Design review: a minibinder against a DOMON-like protein

The target is a DOMON-like domain-containing protein from Alphaproteobacteria, and the sequence used here may be a single domain of it.

Target sequence: MTLRLPLLPHPDTPCAAVRTIEVELTQLGARRFALRYVVSGNIEAIEMPRHTAGASRADELWRHTCFEAFLRVGERRSYHEFNFAPSGEWNAYRLADYRQGMVREPCAEAPDITTISGGAVRPEEPPLLVLTATIDLERTLLPTDSPWHIGLSAIIEERNGTRSYWALKHPPGEPDFHHPDCFHLELPAARPV

Starting binder, 86 residues: MSEDYVRHKGYIIVASPPDDPVRYPGKVKVVLSRDSGEILAIRIVPRENIIPAAEGFSLEERYRVMRKIEERLIALAERILAELAR

Predicted starting complex, target first:
């Protein structure tokens, strides 16, 4: 099953360069997902990393252009945060509660990130920017008999230094991807009882 | 300029028009390099091996074309890397 979901720019951080961000989510297994973030607009205005360490884990990727996924199982307060950078750098964290107890998730697999730009069909069309990544939490043994709640988001840093925050849903106030309202996508239990 | 590029597993794969398109009609140049900028290979291949025919100009068709280009460039890069590992 593949879902296609638009991300909405936060009203306090409008973005003139990016027109749309859509995310395709495909469930590959009970705790495995494929994500495809598709960005359209003036892609050349996006600040992209110039150097990469390949597919290594890194902290503070959210300081630059970064694509994110948040996962919460059932009615638990704990959740996971994934960060995917166009450089191929990534991280996965588990949190015990809203912004509390954050540690790196040792049981997350490397997300196999690929970034592509291109696909102009007419000469005047700008290229699309696409990031694909996988989420693999099978070694965590998280419950599969409860619904999963998923937040999808992106931070776009432009070359002029401005940032925009994109999410399935934004809570009132400042951008806050950790807010429970942002976990707007519900997937049914992969292995119901 | 119409370029298609993929960054994958520490490599960059770029498909672009050949330097001399009159001499190489219907071809694309594919450059495989490391993120460092080190060029590992250059290939000139039939365009249809990389770029599918577009069936229109809709956004959905653009998504289909992008998915195919990505798949084909990664597959070519993996074949080249296997050749170089010998």
């Amino acid at each position: 099953m593949t879902l296609r979901l638009p991300l909405l720019p936060h009203p306090d951080t409008p973005c003139a360069a990016v027109r749309t961000i859509e995310v395709e989510l495909t469930q590959l297994g009970a705790r495995r997902f494929a994500l495809r973030y598709v960005v359209s607009g003036n892609i050349e205005a996006i600040e992209m990393p110039r150097h990469t360490a390949g597919a290594s884990r890194a902290d503070e990727l959210w300081r630059h252009t970064c694509f994110e996924a948040f996962l919460r199982v059932g009615e638990r307060r704990s959740y996971h945060e994934f960060n995917f950078a166009p450089s191929g750098e990534w991280n996965a964290y588990r949190l015990a509660d809203y912004r509390q107890g954050m540690v790196r998730e040792p049981c997350a697999e490397a997300p196999d990130i690929t970034t592509i730009s291109g696909g102009a069909v007419r000469p005047e069309e700008p290229p699309l920017l696409v990031l694909t990544a996988t989420i693999d939490l099978e070694r965590t043994l998280l419950p599969t008999d409860s619904p999963w709640h998923i937040g999808l988001s992106a931070i776009i840093e432009e070359r002029n230094g401005t940032r925009s925050y994109w999410a399935l849903k934004h809570p009132p106030g400042e951008p806050d991807f950790h807010h429970p309202d942002c976990f707007h996508l519900e997937l049914p239990a992969a292995r119901p009882v | 300029m119409s370029e298609d590029y993929v960054r994958h597993k520490g490599y960059i794969i770029v498909a672009s028009p050949p330097d001399d398109p009159v001499r190489y009609p219907g071809k694309v140049k594919v450059v495989l390099s490391r993120d460092s900028g080190e060029i590992l290979a250059i290939r000139i291949v039939p365009r249809e091996n990389i770029i599918p025919a577009a069936e229109g100009f809709s956004l959905e068709e653009r998504y289909r074309v992008m998915r195919k280009i990505e798949e084909r460039l990664i597959a070519l890069a993996e074949r080249i890397l296997a050749e170089l590992a010998r």

The site centres on the target strand from Thr114 to Ser117 and the loop that follows it. Target Ile116, Val38 and Leu128 offer a nonpolar patch, bordered by the charged Arg4, Glu22, Glu24 and Arg36. The starting binder pairs its first strand with that target strand and lays its first helix across the patch. All structures and outcomes here reflect how a predictive model sees the interface, and none comes from an experiment. Each mutant is built on the incumbent, the best design so far, and compared with it.

1. D35A ranks about level with the starting design, which remains the incumbent. This binder loop position rests against target Thr52 as either aspartate or alanine, so the carboxylate appears dispensable. Elsewhere, binder Ile69 gains contact with target Ile116, while binder Arg62 loses its hydrogen bond to the backbone of target Gly119.

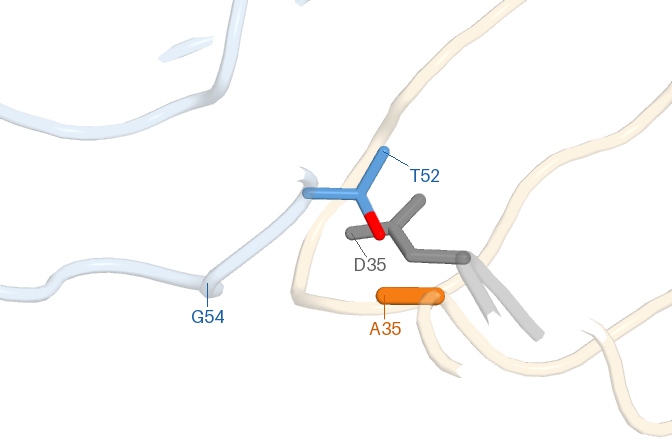
D35A beside target Thr52 and Gly54, with the old side chain in gray, the new one in orange and target residues in blue. In every panel, a dashed line is a polar contact in that particular model; some don't hold up in repeat predictions, and the text doesn't count them.

2. H8R is predicted to be severely damaging and is dropped. His8, in the binder's first strand, hydrogen-bonds to target Thr114, and with arginine there the model cannot place the binder reliably. The longer, charged side chain may be unable to reproduce that short-range bond.

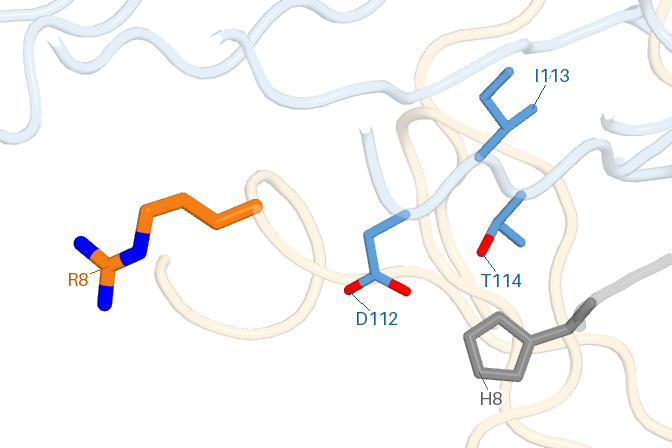
H8R laid onto the earlier design's pose, with target Asp112, Ile113 and Thr114.

3. R62Y with Y63E scores below the incumbent. In the binder helix, Arg62 forms a salt bridge with target Glu125 and hydrogen-bonds to the backbone of Gly119 and Pro126. Binder Tyr63 lies against target Arg4, Val38 and Leu128 and bonds to Glu22. The mutant has no dependable placement. Losing arginine's bonds or bringing an acid near Glu22 could each be responsible.

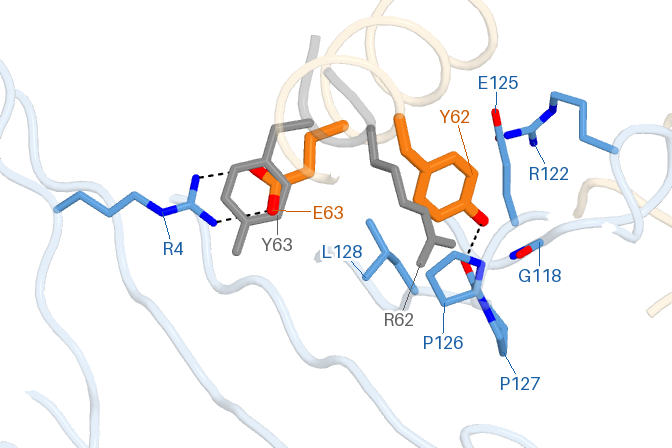
R62Y and Y63E among target Arg4, Gly118, Arg122, Glu125, Pro126, Pro127 and Leu128.

4. R7T with H8F is predicted to be tolerated, without gain, and is not kept. Binder Thr7 gives up arginine's contacts with target Pro86 and Ser87, but retains backbone pairing with Thr115, adds hydrogen bonds to it and touches His51. Binder Phe8 loses the bond to target Thr114 and only grazes the strand. The gains may offset the losses, and the His8 bond is evidently not essential in this setting.

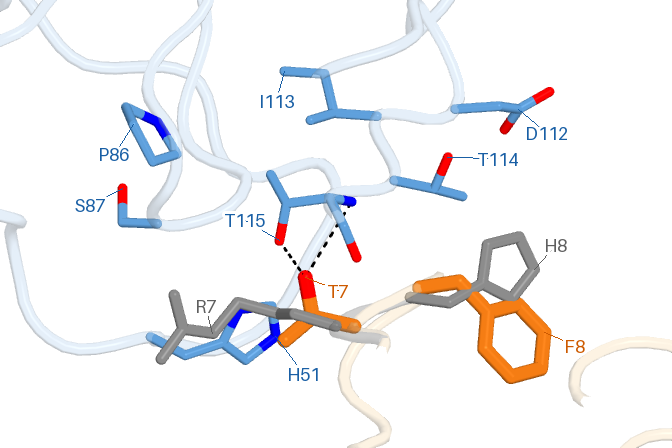
R7T and H8F with target His51, Pro86, Ser87 and Asp112 through Thr115.

5. Y63V ranks higher and becomes the incumbent. Of tyrosine's contacts, valine retains only target Val38, and the binder shifts. Binder Glu3 now bonds to target His51, and binder Asp4 reaches target Ile116 and Ser117. Binder Tyr5 and Arg7 lose their backbone pairing, and Val6 leaves target Ile116. A smaller side chain may let the helix settle better, though these exchanges do not clearly explain the gain.

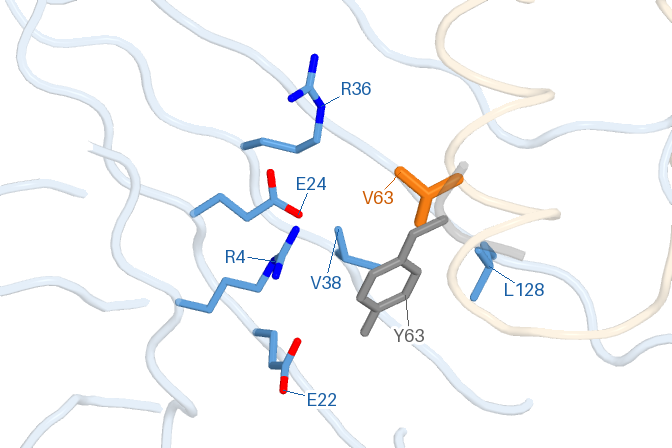
Y63V with target Arg4, Glu22, Glu24, Arg36, Val38 and Leu128.

6. With E3Y and A54G, both in loops, the binder is far less likely to bind, by the model, and its position becomes uncertain. Tyrosine replaces the glutamate that bonds to target His51. Binder Ala54 only brushes target Glu125, but glycine could loosen its loop. The two effects cannot be separated, and neither mutation is kept.

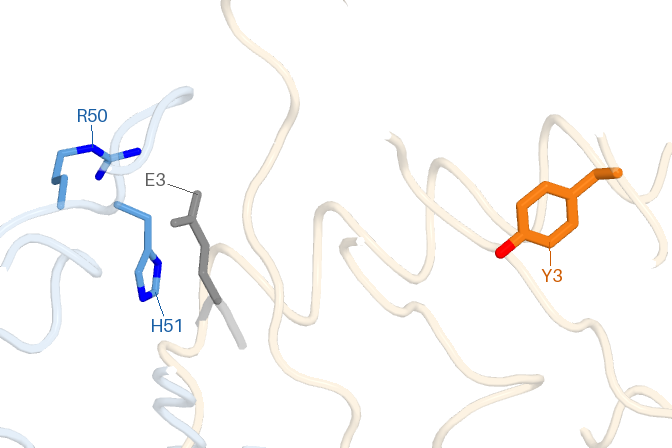
E3Y laid onto the earlier design's pose, near target Arg50 and His51.

7. V6Y is expected to hurt, so valine stays. In the incumbent, this binder strand residue sits against target Thr114, whereas the mutant yields no trustworthy arrangement. A bulky aromatic ring probably crowds a spot suited to a compact, strand-favoring side chain.

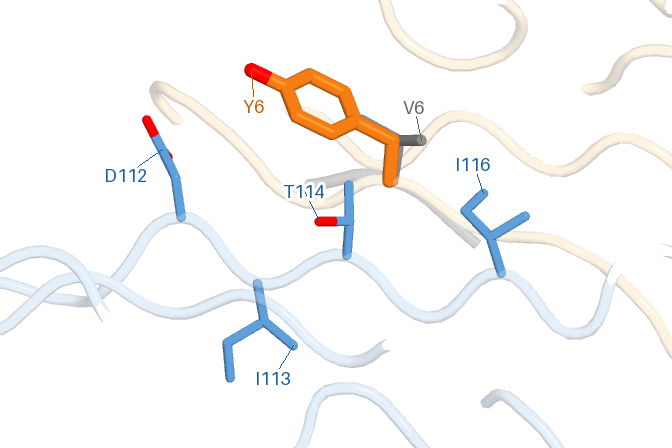
V6Y laid onto the earlier design's pose, with target Asp112, Ile113, Thr114 and Ile116.

8. D4H with R62A scores far below the incumbent, and the model settles on no convincing complex. Binder Asp4 had touched target Ile116 and bonded to the Ser117 backbone, while binder Arg62 had lain along target Pro126 and Leu128, bonding to the Pro126 backbone. This second setback on replacing Arg62 suggests that it matters, although another mutation accompanies it each time.

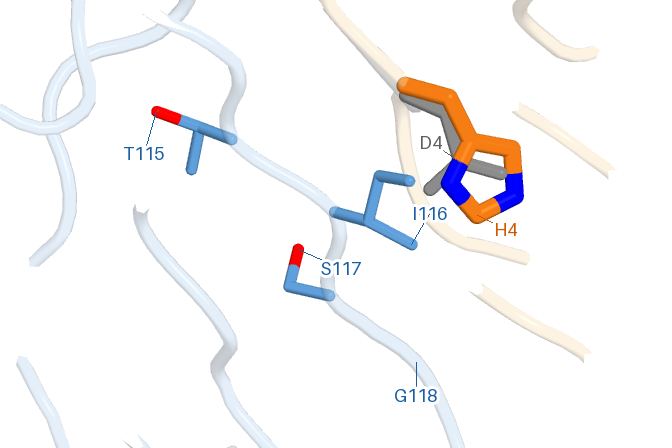
D4H beside target Thr115, Ile116, Ser117 and Gly118.

9. M66R ranks lower and is discarded. From the binder helix, Met66 reaches target Ile116, Ser117, Gly118, Leu128 and Val130. Arginine leaves the binder without a reliable placement, plausibly because this largely nonpolar surface cannot compensate for burying a charge.

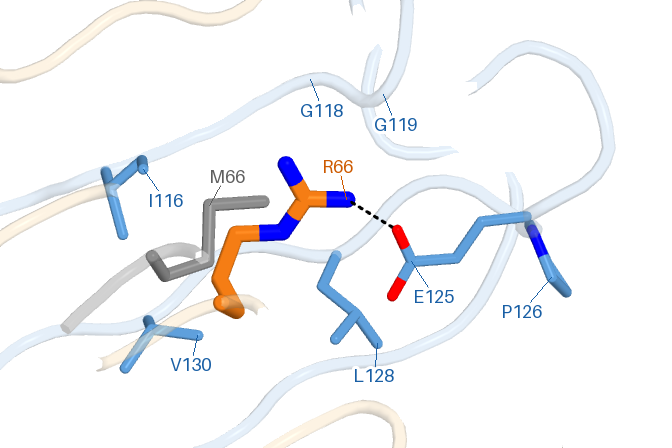
M66R with target Ile116, Gly118, Gly119, Glu125, Pro126, Leu128 and Val130.

10. F57H leaves the ranking essentially unchanged, and the incumbent stands. Phe57, in a binder loop, leans on target Glu125, which histidine scarcely reaches. That particular ring contact seems to contribute little.

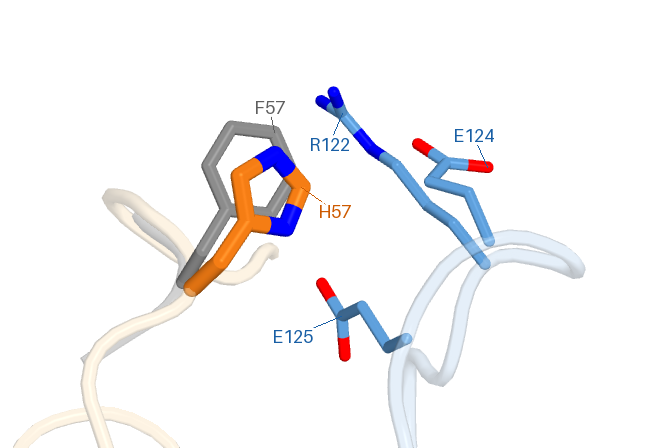
F57H near target Arg122, Glu124 and Glu125.

11. D4M with F57L is predicted to be advantageous, and both are carried forward. Binder Met4 trades aspartate's contacts for one with target Gly118, while binder Leu57 extends across target Arg122, Glu124 and Glu125. The binder shifts again: Tyr5 regains backbone pairing with target Ser117, Val6 returns to target Ile116, and Ser2 bonds to the target Gly119 backbone. Binder Glu3 and Tyr5 leave target His51. Restored pairing may explain the gain, but neither mutation can be credited alone.

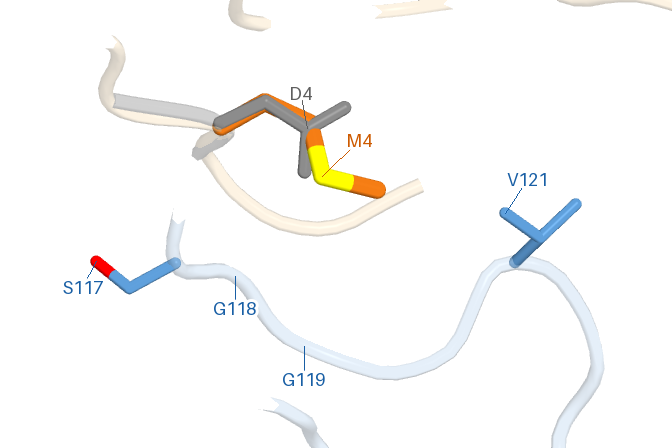
D4M with the old binder laid onto the new pose, beside target Ser117, Gly118, Gly119 and Val121.

12. M4E with E55A ranks far lower and is rejected. Binder Glu4 touches target Ile116 and bonds to the backbone of Ser117 and Gly118, but the binder moves, undoing the contacts just gained by Ser2, Tyr5 and Val6. Binder Ala55 also lacks the bond that the Glu55 backbone made to target Arg122. An acid at position 4 may compete with strand pairing for the target backbone, though E55A could share the blame.

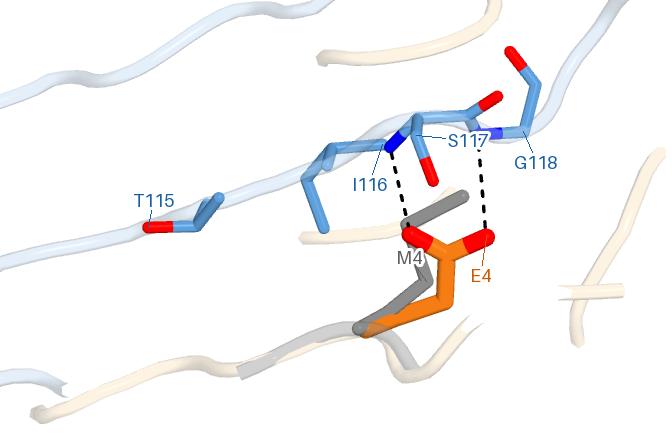
M4E with the old binder laid onto the new pose, beside target Thr115 through Gly118.

13. I51M with I69H is expected to hurt badly, and both isoleucines stay. Binder Ile51, in a loop, contacts target Val121, and Ile69, in the helix, contacts target Ile116. The mutant cannot be positioned with confidence. A polar ring beside Ile116 is a plausible cause, but the more flexible methionine may also contribute.

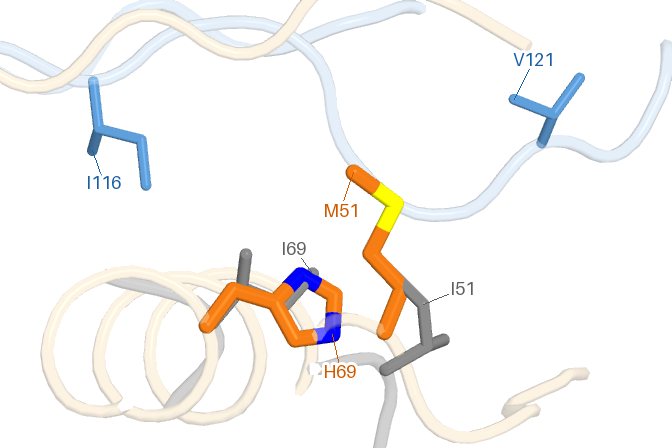
I69H and I51M with target Ile116 and Val121.

14. L59P makes the design less likely to bind, by the model, and is set aside. Leu59, early in the binder helix, meets target Glu22 and Val38, while proline makes no lasting contact. The bond from the binder Glu55 backbone to target Arg122 also disappears. Proline probably lacks the reach and may disturb the preceding loop.

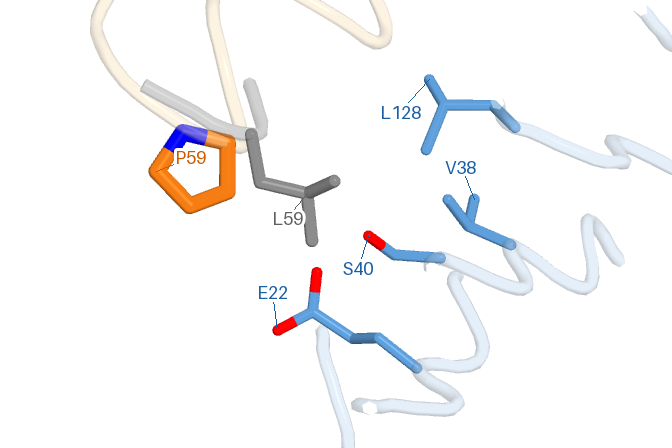
L59P with target Glu22, Val38, Ser40 and Leu128.

15. M4V with D35A scores above the incumbent and replaces it. Binder Val4 contacts target Ile116 and Gly119 instead of Gly118, and its branched shape suits a strand. Where binder Asp35 only skimmed the target loop, Ala35 makes backbone hydrogen bonds with target His51 and Thr52. D35A alone was neutral in the first mutant, which hints at valine, but the pose has since changed and both may contribute.

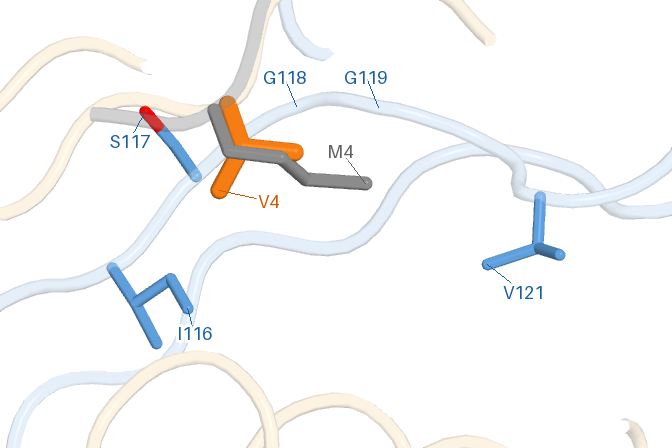
M4V beside target Ile116, Ser117, Gly118, Gly119 and Val121.

16. Y5E is expected to help and is kept. Binder Glu5 preserves backbone pairing with target Ser117 but gives up tyrosine's contacts with target Arg50. Binder Arg7 now rests on target His51 and bonds to the backbone of Pro49 and Pro86. Removing the ring may make room for that arginine. No salt bridge from Glu5 to Arg50 appears, so any benefit from the charge is uncertain.

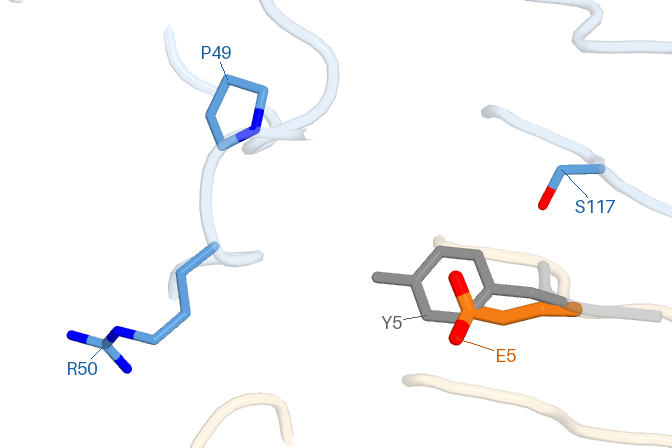
Y5E with target Pro49, Arg50 and Ser117.

The best design overall is mutant 16, which carries D4V, Y5E, D35A, F57L and Y63V relative to the start. It ranks far higher than the starting binder, and its interface is predicted with confidence.

Final sequence: MSEVEVRHKGYIIVASPPDDPVRYPGKVKVVLSRASGEILAIRIVPRENIIPAAEGLSLEERVRVMRKIEERLIALAERILAELAR

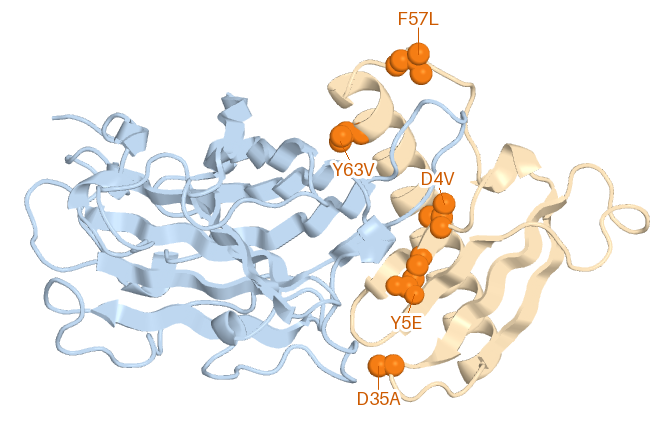
The whole final complex, with the target in pale blue, the binder in pale orange and side chains that differ from the start as orange spheres.

The predictions favor a binder that pairs a strand with the target and surrounds target Ile116 with nonpolar side chains. Binder Glu5 and Arg7 supply the backbone pairing to target Ser117 and Thr115, while binder Val4, Val6, Met66 and Ile69 cover Ile116. Against target Val38, the helix fares best with leucine at 59 and a compact valine at 63. Binder Arg62, which combines a long nonpolar stem with a hydrogen-bonding tip, appears worth retaining beside target Pro126 and Leu128. At the edges, the favored design sets binder Arg7 and a small Ala35 against the target His51 loop, His8 against target Thr114, and an aliphatic Leu57 against target Arg122 and Glu125.

The predictions disfavor arginine at binder positions 8 and 66, tyrosine at 6 and proline at 59. With less certainty, because the evidence comes from paired mutations, they also argue against an acid at 4 or 63, histidine at 69 and the loss of Arg62.